Editing a minibinder against a DUF5615 domain-containing protein

The target is a DUF5615 domain-containing protein from Lewinellaceae.

Target sequence: MKFLVDTQLPFKLAVALRRMGFEASHTTDYKNGHLLDDEKIREIAIENQQVIITKDADFFNAYILFGAPPKVLYLTFGNISNKALLTYFQDHFEAIYDLFDADSEIIELSRAGYADRTLST

Starting binder: SAFERYIRRLQRAGKGEEAAEILTERLIKALREPNRAPIRPENLRRPRREATIAFGLMLPRAKREILPTILEFRRERKAALERARRERALQ

The predicted pose of the binder on its target:
């Protein structure tokens, strides 16, 4: 299972996920990646079978409207330091990974922990 | 944009139901916009962007109310894509 960290999130998050043993990239790993709009990022994630990690509501809204793929890890921390962000991922990401592996499609990660927001039946 | 500012003005003025009606009509029109087969990904970007903008401007109550309709469109689109795949496979 592969992950794509959105442009608005730090590149070091992708590095940290790789150090934890997960396949992760950042949008800046692609040619002109900082200039990609949300639809292009979504297309890349679908083609490469990536879960998008983002704080942008547009990816959450697109999931509601159009579904997976792509699967989405949606971050709603608000303003947060890189250190605190990495700590939340260290604390929760293995459980979040297991939810996606068990066919969850969208997970919210916040200061309160994580919640499965997958729409079903 | 001028449209987004107009909607936000209605919402601030306590005209949330009027804003919801406008956004619902715009969202449904964007979800119904004909998709010709074969469908190129770039041809889907404009109606998907328009749908995303309209839905994103909805207040939470309006989002909850439109969700069953959205799910109907998702099912219809999935069925249409499956028919198109089967048709191509027969050629």
């Amino acid at each position: 299972m592969k992950f794509l960290v959105d442009t608005q999130l730090p590149f070091k998050l992708a590095v940290a996920l790789r150090r934890m043993g997960f396949e992760a990239s950042h949008t800046t790993d692609y040619k002109n990646g900082h200039l990609l709009d949300d639809e292009k990022i979504r297309e890349i994630a679908i083609e490469n079978q990536q879960v998008i990690i983002t704080k942008d509501a547009d990816f959450f809204n697109a999931y509601i409207l159009f579904g997976a793929p792509p699967k989405v890890l949606y971050l709603t921390f608000g303003n947060i330091s890189n250190k605190a962000l990495l700590t939340y991922f260290q604390d929760h990401f293995e459980a979040i990974y297991d939810l996606f592996d068990a066919d969850s499609e969208i997970i919210e990660l916040s200061r309160a922990g994580y919640a499965d927001r997958t729409l079903s039946t | 944009s001028a449209f987004e500012r107009y909607i936000r003005r209605l919402q601030r003025a306590g005209k949330g139901e009027e804003a919801a009606e406008i956004l619902t009509e715009r969202l449904i029109k964007a979800l119904r916009e004909p998709n010709r087969a074969p469908i190129r990904p770039e041809n889907l970007r404009r109606p998907r962007r328009e749908a995303t903008i309209a839905f994103g401007l909805m207040l939470p109550r309006a989002k909850r109310e439109i969700l069953p309709t959205i799910l109907e469109f998702r099912r219809e689109r999935k069925a249409a894509l499956e028919r198109a795949r089967r048709e191509r496979a027969l050629q």

All structures here, and every verdict on whether an edit helped, hurt or preserved binding, were computed rather than measured.

1. The predicted effect of Leu27Gln on affinity was strongly detrimental. Leu27, in the binder's second helix, had packed against the target's Leu65, whereas glutamine only grazed it. A polar amide was presumably a poor partner for that hydrophobic side chain.

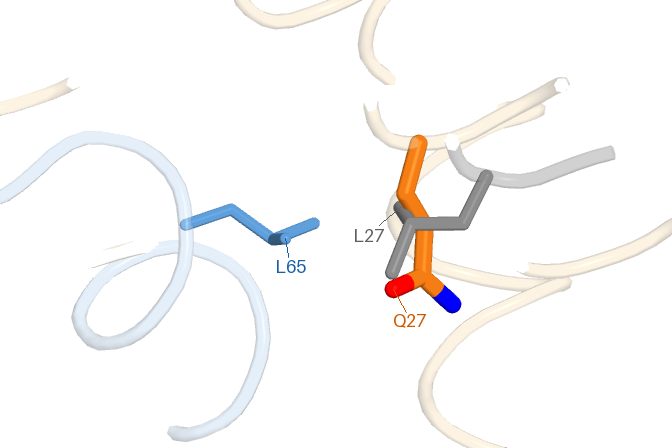
Leu27Gln beside the target's Leu65, with the old side chain in gray, the new one in orange and target residues in blue. Here and below, any dashes link polar atoms that lie close in one sampled model; the text follows the consensus of the predictions, so the two can differ.

2. In the Arg48Tyr variant, modelled recognition of the target was much poorer. Arg48, in the third helix, had formed a salt bridge with the target's Glu39 and packed against its Phe66, while lying near the like charge of its Arg42. The tyrosine candidate could not be placed reliably, so its contacts were unknown. A rigid, bulky ring may not have fitted there.

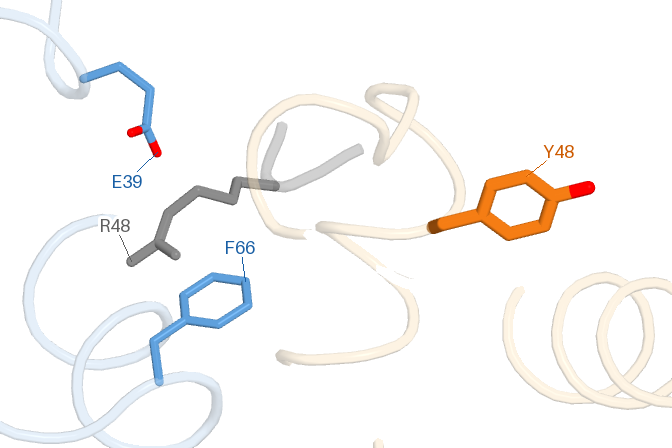
Arg48Tyr laid onto the earlier design's pose, with the target's Glu39 and Phe66.

3. The Arg48Gln variant was predicted to bind about as strongly as the starting design, still the best so far. Glutamine gave up the salt bridge but kept the packing on the target's Phe66 and hydrogen-bonded to its Arg42. Trading a likely repulsion for a hydrogen bond may have offset the loss. The edit was not kept.

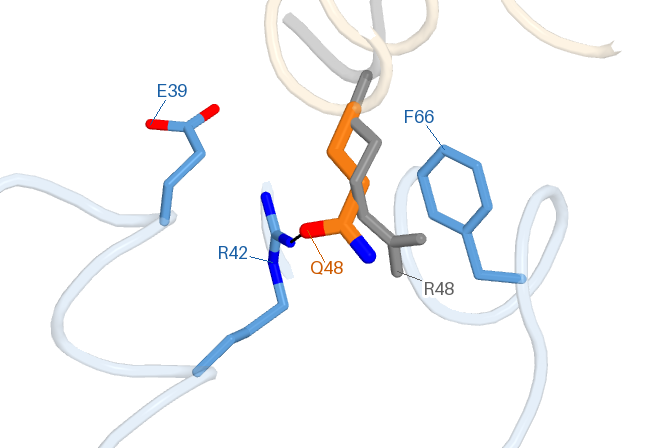
Arg48Gln with the target's Glu39, Arg42 and Phe66.

4. Computed affinity improved after Pro34Tyr. Pro34, in the second helix, had made no lasting contact with the target, while tyrosine packed against the target's Phe66. Pairing two aromatic rings probably buried more nonpolar surface, enough to outweigh the binder's Leu27 losing its packing on the target's Leu65. This candidate became the best design so far.

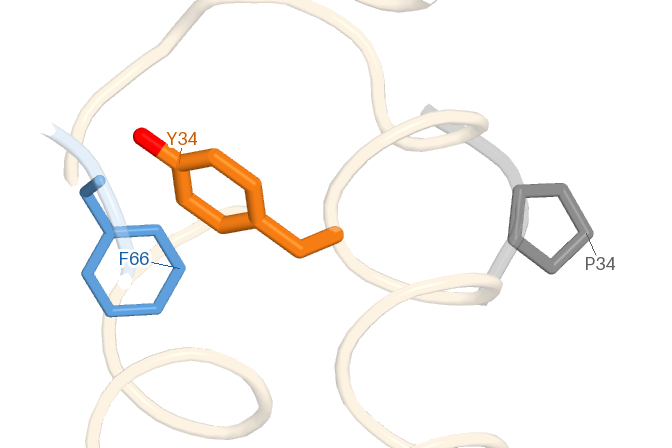
Pro34Tyr and the target's Phe66, with the old binder laid onto the new pose.

5. Ala51Gly had a large detrimental effect on predicted affinity. Ala51, in the third helix, had only brushed the target's Leu65 and Phe66, and the glycine candidate yielded no trustworthy binding pose. Glycine removes a methyl group and tends to destabilize helices, so the edit may have loosened a helix that carried several interface residues.

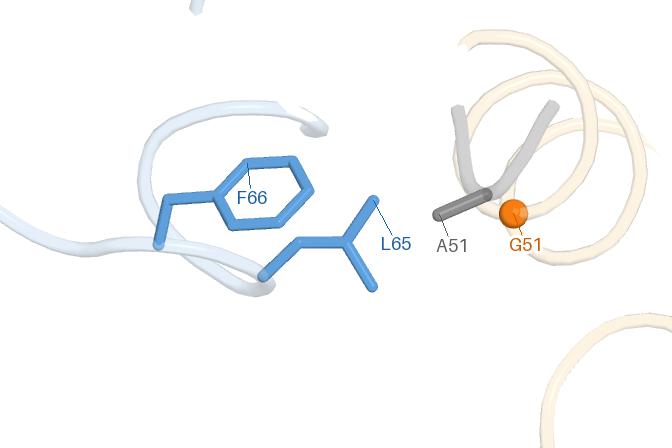
Ala51Gly laid onto the earlier design's pose, with the target's Leu65 and Phe66.

6. With Gln11Asn, recognition of the target was essentially intact in the model. Neither residue at this first-helix position made a consistent contact with the target. The binder's Arg48 stopped packing against the target's Glu39, at no evident cost. Gln11 stayed.

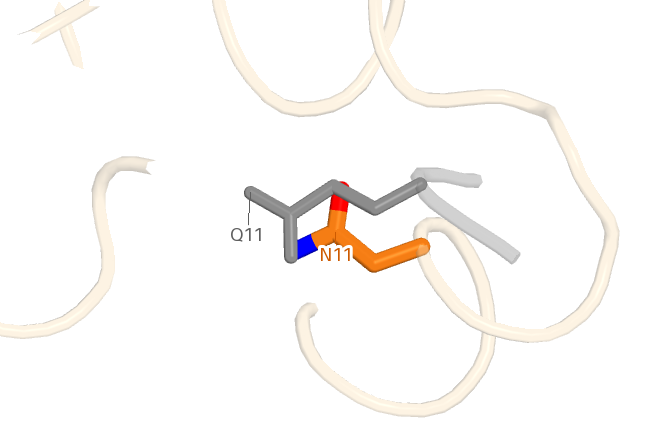
Gln11Asn, with no target residue near enough to be drawn.

7. The Arg48Met variant was expected to bind about as strongly as the best design so far. Methionine packed against the target's Arg42 and Phe66 but could not form the salt bridge with its Glu39. The binder's Arg49 took over that pairing, and its Pro41 gained packing on the target's Glu43. Together with the glutamine result, this suggested that position 48 needed a flexible chain reaching Phe66 more than it needed a charge. Arg48 was retained.

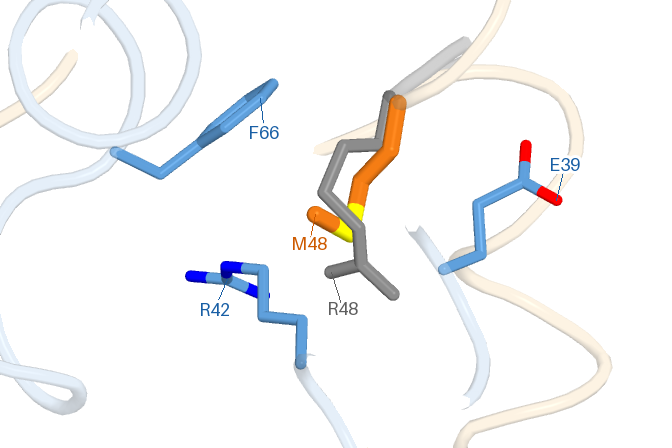
Arg48Met with the target's Glu39, Arg42 and Phe66.

8. Predicted affinity fell sharply after Arg74Tyr. Arg74, in the fourth helix, had hydrogen-bonded to the backbone of the target's Tyr63 and Ile64 while packing against its Leu65 and Phe66. Tyrosine packed on Phe66 and the target's Thr121 but made neither hydrogen bond. Arginine's long chain and multiple donors seemed well suited to reaching backbone carbonyls near the end of that target helix.

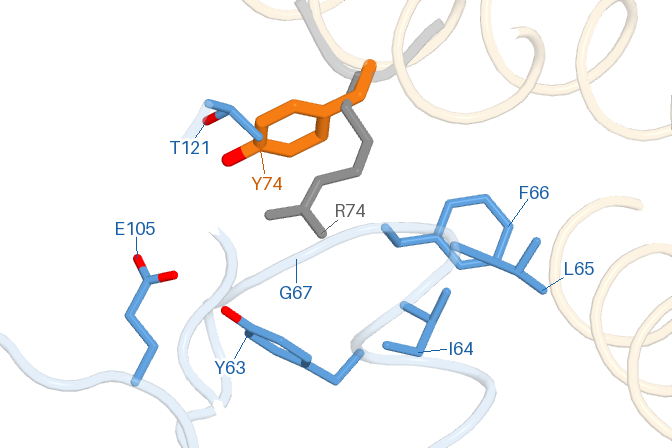
Arg74Tyr with the target's Tyr63, Ile64, Leu65, Phe66 and Thr121 among the residues drawn.

9. The computed effect of Arg74Ile on affinity was detrimental. Isoleucine packed against the target's Leu65, Phe66 and Thr121 but again lacked the two backbone hydrogen bonds. Elsewhere, the binder's Leu27 regained the target's Leu65, its Arg75 packed on Thr121, and its Arg77 hydrogen-bonded to the Phe66 backbone. These gains may have made the loss smaller than with tyrosine, but packing apparently could not replace arginine's bonds.

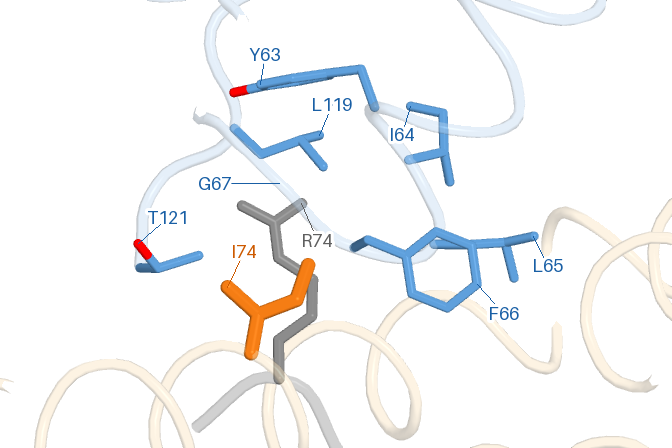
Arg74Ile with the target's Tyr63, Ile64, Leu65, Phe66 and Thr121 among the residues drawn.

10. In the Lys78Ser variant, predicted recognition of the target was about the same. Lys78, further along the fourth helix, had only skimmed the target's Thr121, and serine made no stable contact. So marginal a touch probably contributed little. The edit was not carried forward.

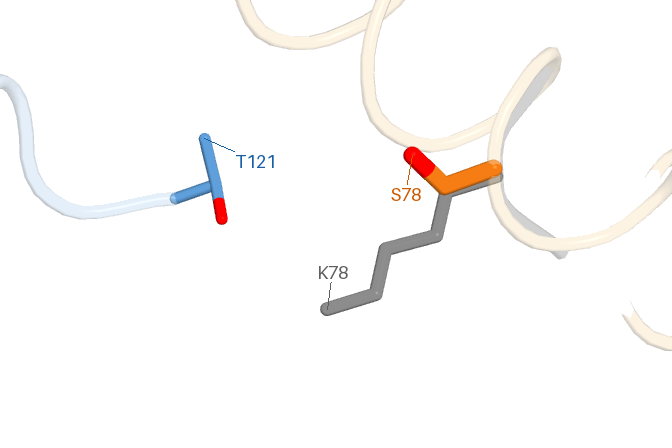
Lys78Ser beside the target's Thr121.

11. The Arg45Gln variant was modelled as binding about as strongly as the best design so far. Arg45, in the third helix, had formed a salt bridge with the target's Glu43, while glutamine had no regular partner. Surface salt bridges often add little because water solvates the separate charges well, which may have applied here. Arg45 stayed.

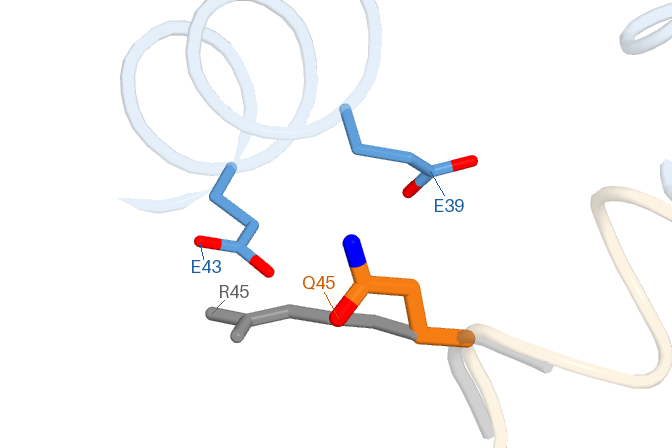
Arg45Gln with the target's Glu39 and Glu43.

12. Expected affinity was essentially unchanged after Ile22Val. Neither side chain at this second-helix position engaged the target steadily, and the binder appeared to tolerate one fewer carbon. Its Arg48 again lost packing on the target's Glu39 without a clear penalty. Ile22 was kept.

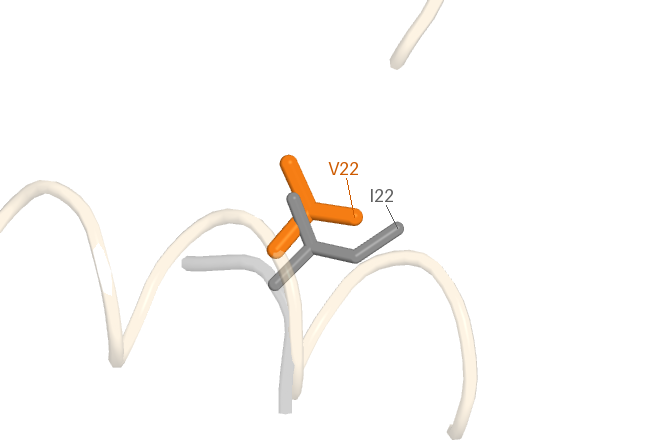
Ile22Val, with no target residue within drawing range.

13. Ala51Asp was detrimental to predicted affinity. Alanine had lightly touched the target's Leu65 and Phe66, and aspartate only grazed Leu65. The binder's Arg45 and Arg48 lost their salt bridges with the target's Glu43 and Glu39. New contacts did not compensate: the binder's Leu27 and Pro47 packed on the target's Leu65 and Phe66 respectively, and its Arg49 made a backbone hydrogen bond with Glu39. A charge beside hydrophobic residues was probably unfavorable, and aspartate, like glycine, forms helices less readily than alanine.

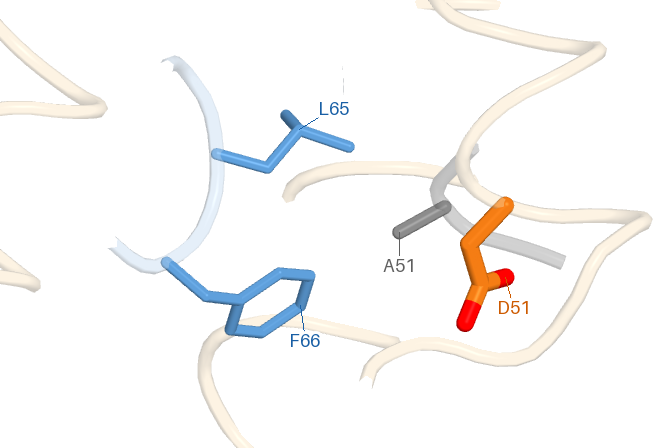
Ala51Asp with the target's Leu65 and Phe66.

14. In the Thr52His variant, computed recognition of the target was better. Thr52, in the third helix, had made only glancing contact with the target's Asp58, Leu65 and Phe66. Histidine both packed against Asp58 and hydrogen-bonded to it, probably because its longer side chain brought a donor within reach of the carboxylate. The binder's Arg74 and Arg75 also gained packing on the target's Thr121. This candidate, which still carried Tyr34, became the best design so far.

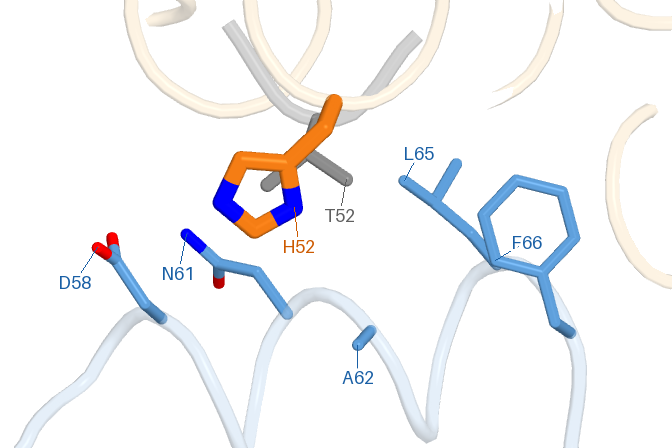
Thr52His with the target's Asp58, Asn61, Ala62, Leu65 and Phe66.

15. The Lys63Asn variant was predicted to bind much less strongly. Lys63, in the fourth helix, had just brushed the target's Asn61, and asparagine instead brushed its Phe60 and Ile64. The binder's Arg48 lost its salt bridge with the target's Glu39, and its Arg74 and Arg75 came off Thr121. The faint local contacts did not explain so large a drop, though asparagine may have disturbed the helix or its placement.

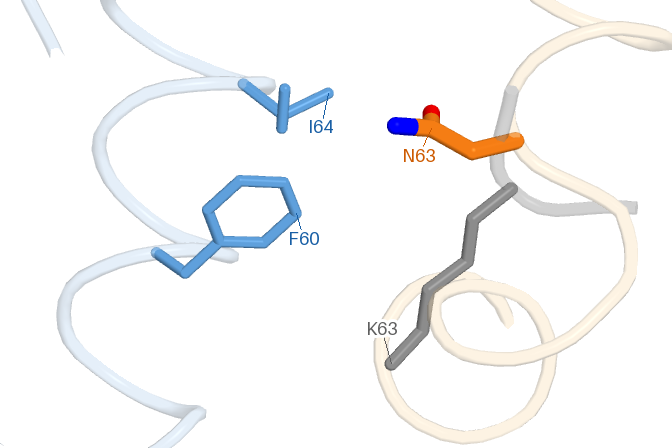
Lys63Asn with the target's Phe60 and Ile64, the old binder laid onto the new pose.

16. Modelled affinity was about unchanged after Ile70Val. Ile70, in the fourth helix, had packed against the target's Ile64 and Leu65, while the shorter valine reached only Leu65. That remaining hydrophobic contact seemed sufficient, but the edit offered no gain and was not kept.

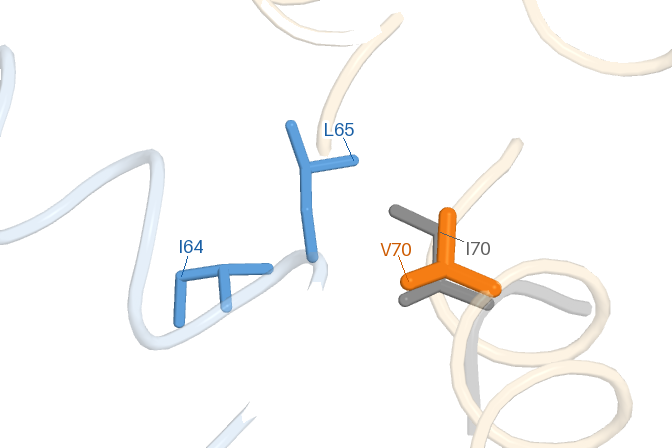
Ile70Val with the target's Ile64 and Leu65.

The best design overall was Pro34Tyr/Thr52His. It was predicted to bind better than the starting design, and its interface was modelled with confidence.

Final binder: SAFERYIRRLQRAGKGEEAAEILTERLIKALREYNRAPIRPENLRRPRREAHIAFGLMLPRAKREILPTILEFRRERKAALERARRERALQ

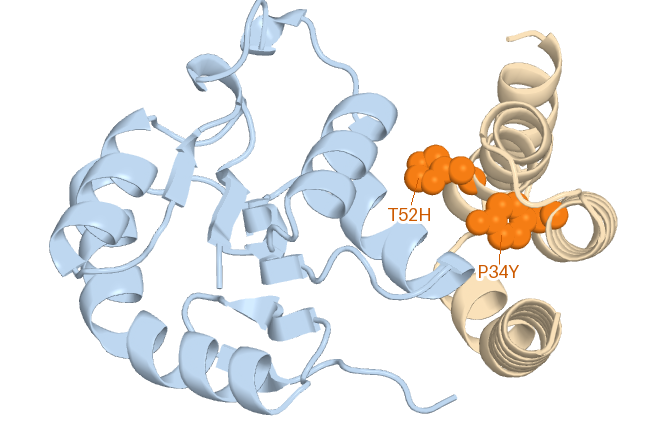
The whole final complex, with the target in pale blue, the binder in pale orange and the side chains that differ from the start as orange spheres.

The predictions favored a binder that covered the target's hydrophobic Ile64, Leu65 and Phe66 and made specific hydrogen bonds around them. On the binder, that meant an aromatic ring at 34 against Phe66, histidine at 52 for the target's Asp58, and arginine at 74 for the target's Tyr63 and Ile64 backbone. The binder's Phe55 packed on the target's Asn61, Ile64 and Leu65, and its Leu71 and Arg75 on the target's Leu119 and Thr121, though none of these three binder positions was varied. Binder position 70 accepted isoleucine or valine, and 48 accepted flexible arginine, glutamine or methionine. The salt bridges from 45 and 48 each appeared dispensable.

The predictions also favored keeping the binder's Leu27, Ala51 and Lys63, despite their limited contacts in the final complex. They argued against glutamine at 27, tyrosine at 48, glycine or aspartate at 51, asparagine at 63, and trading Arg74's backbone hydrogen bonds for packing alone.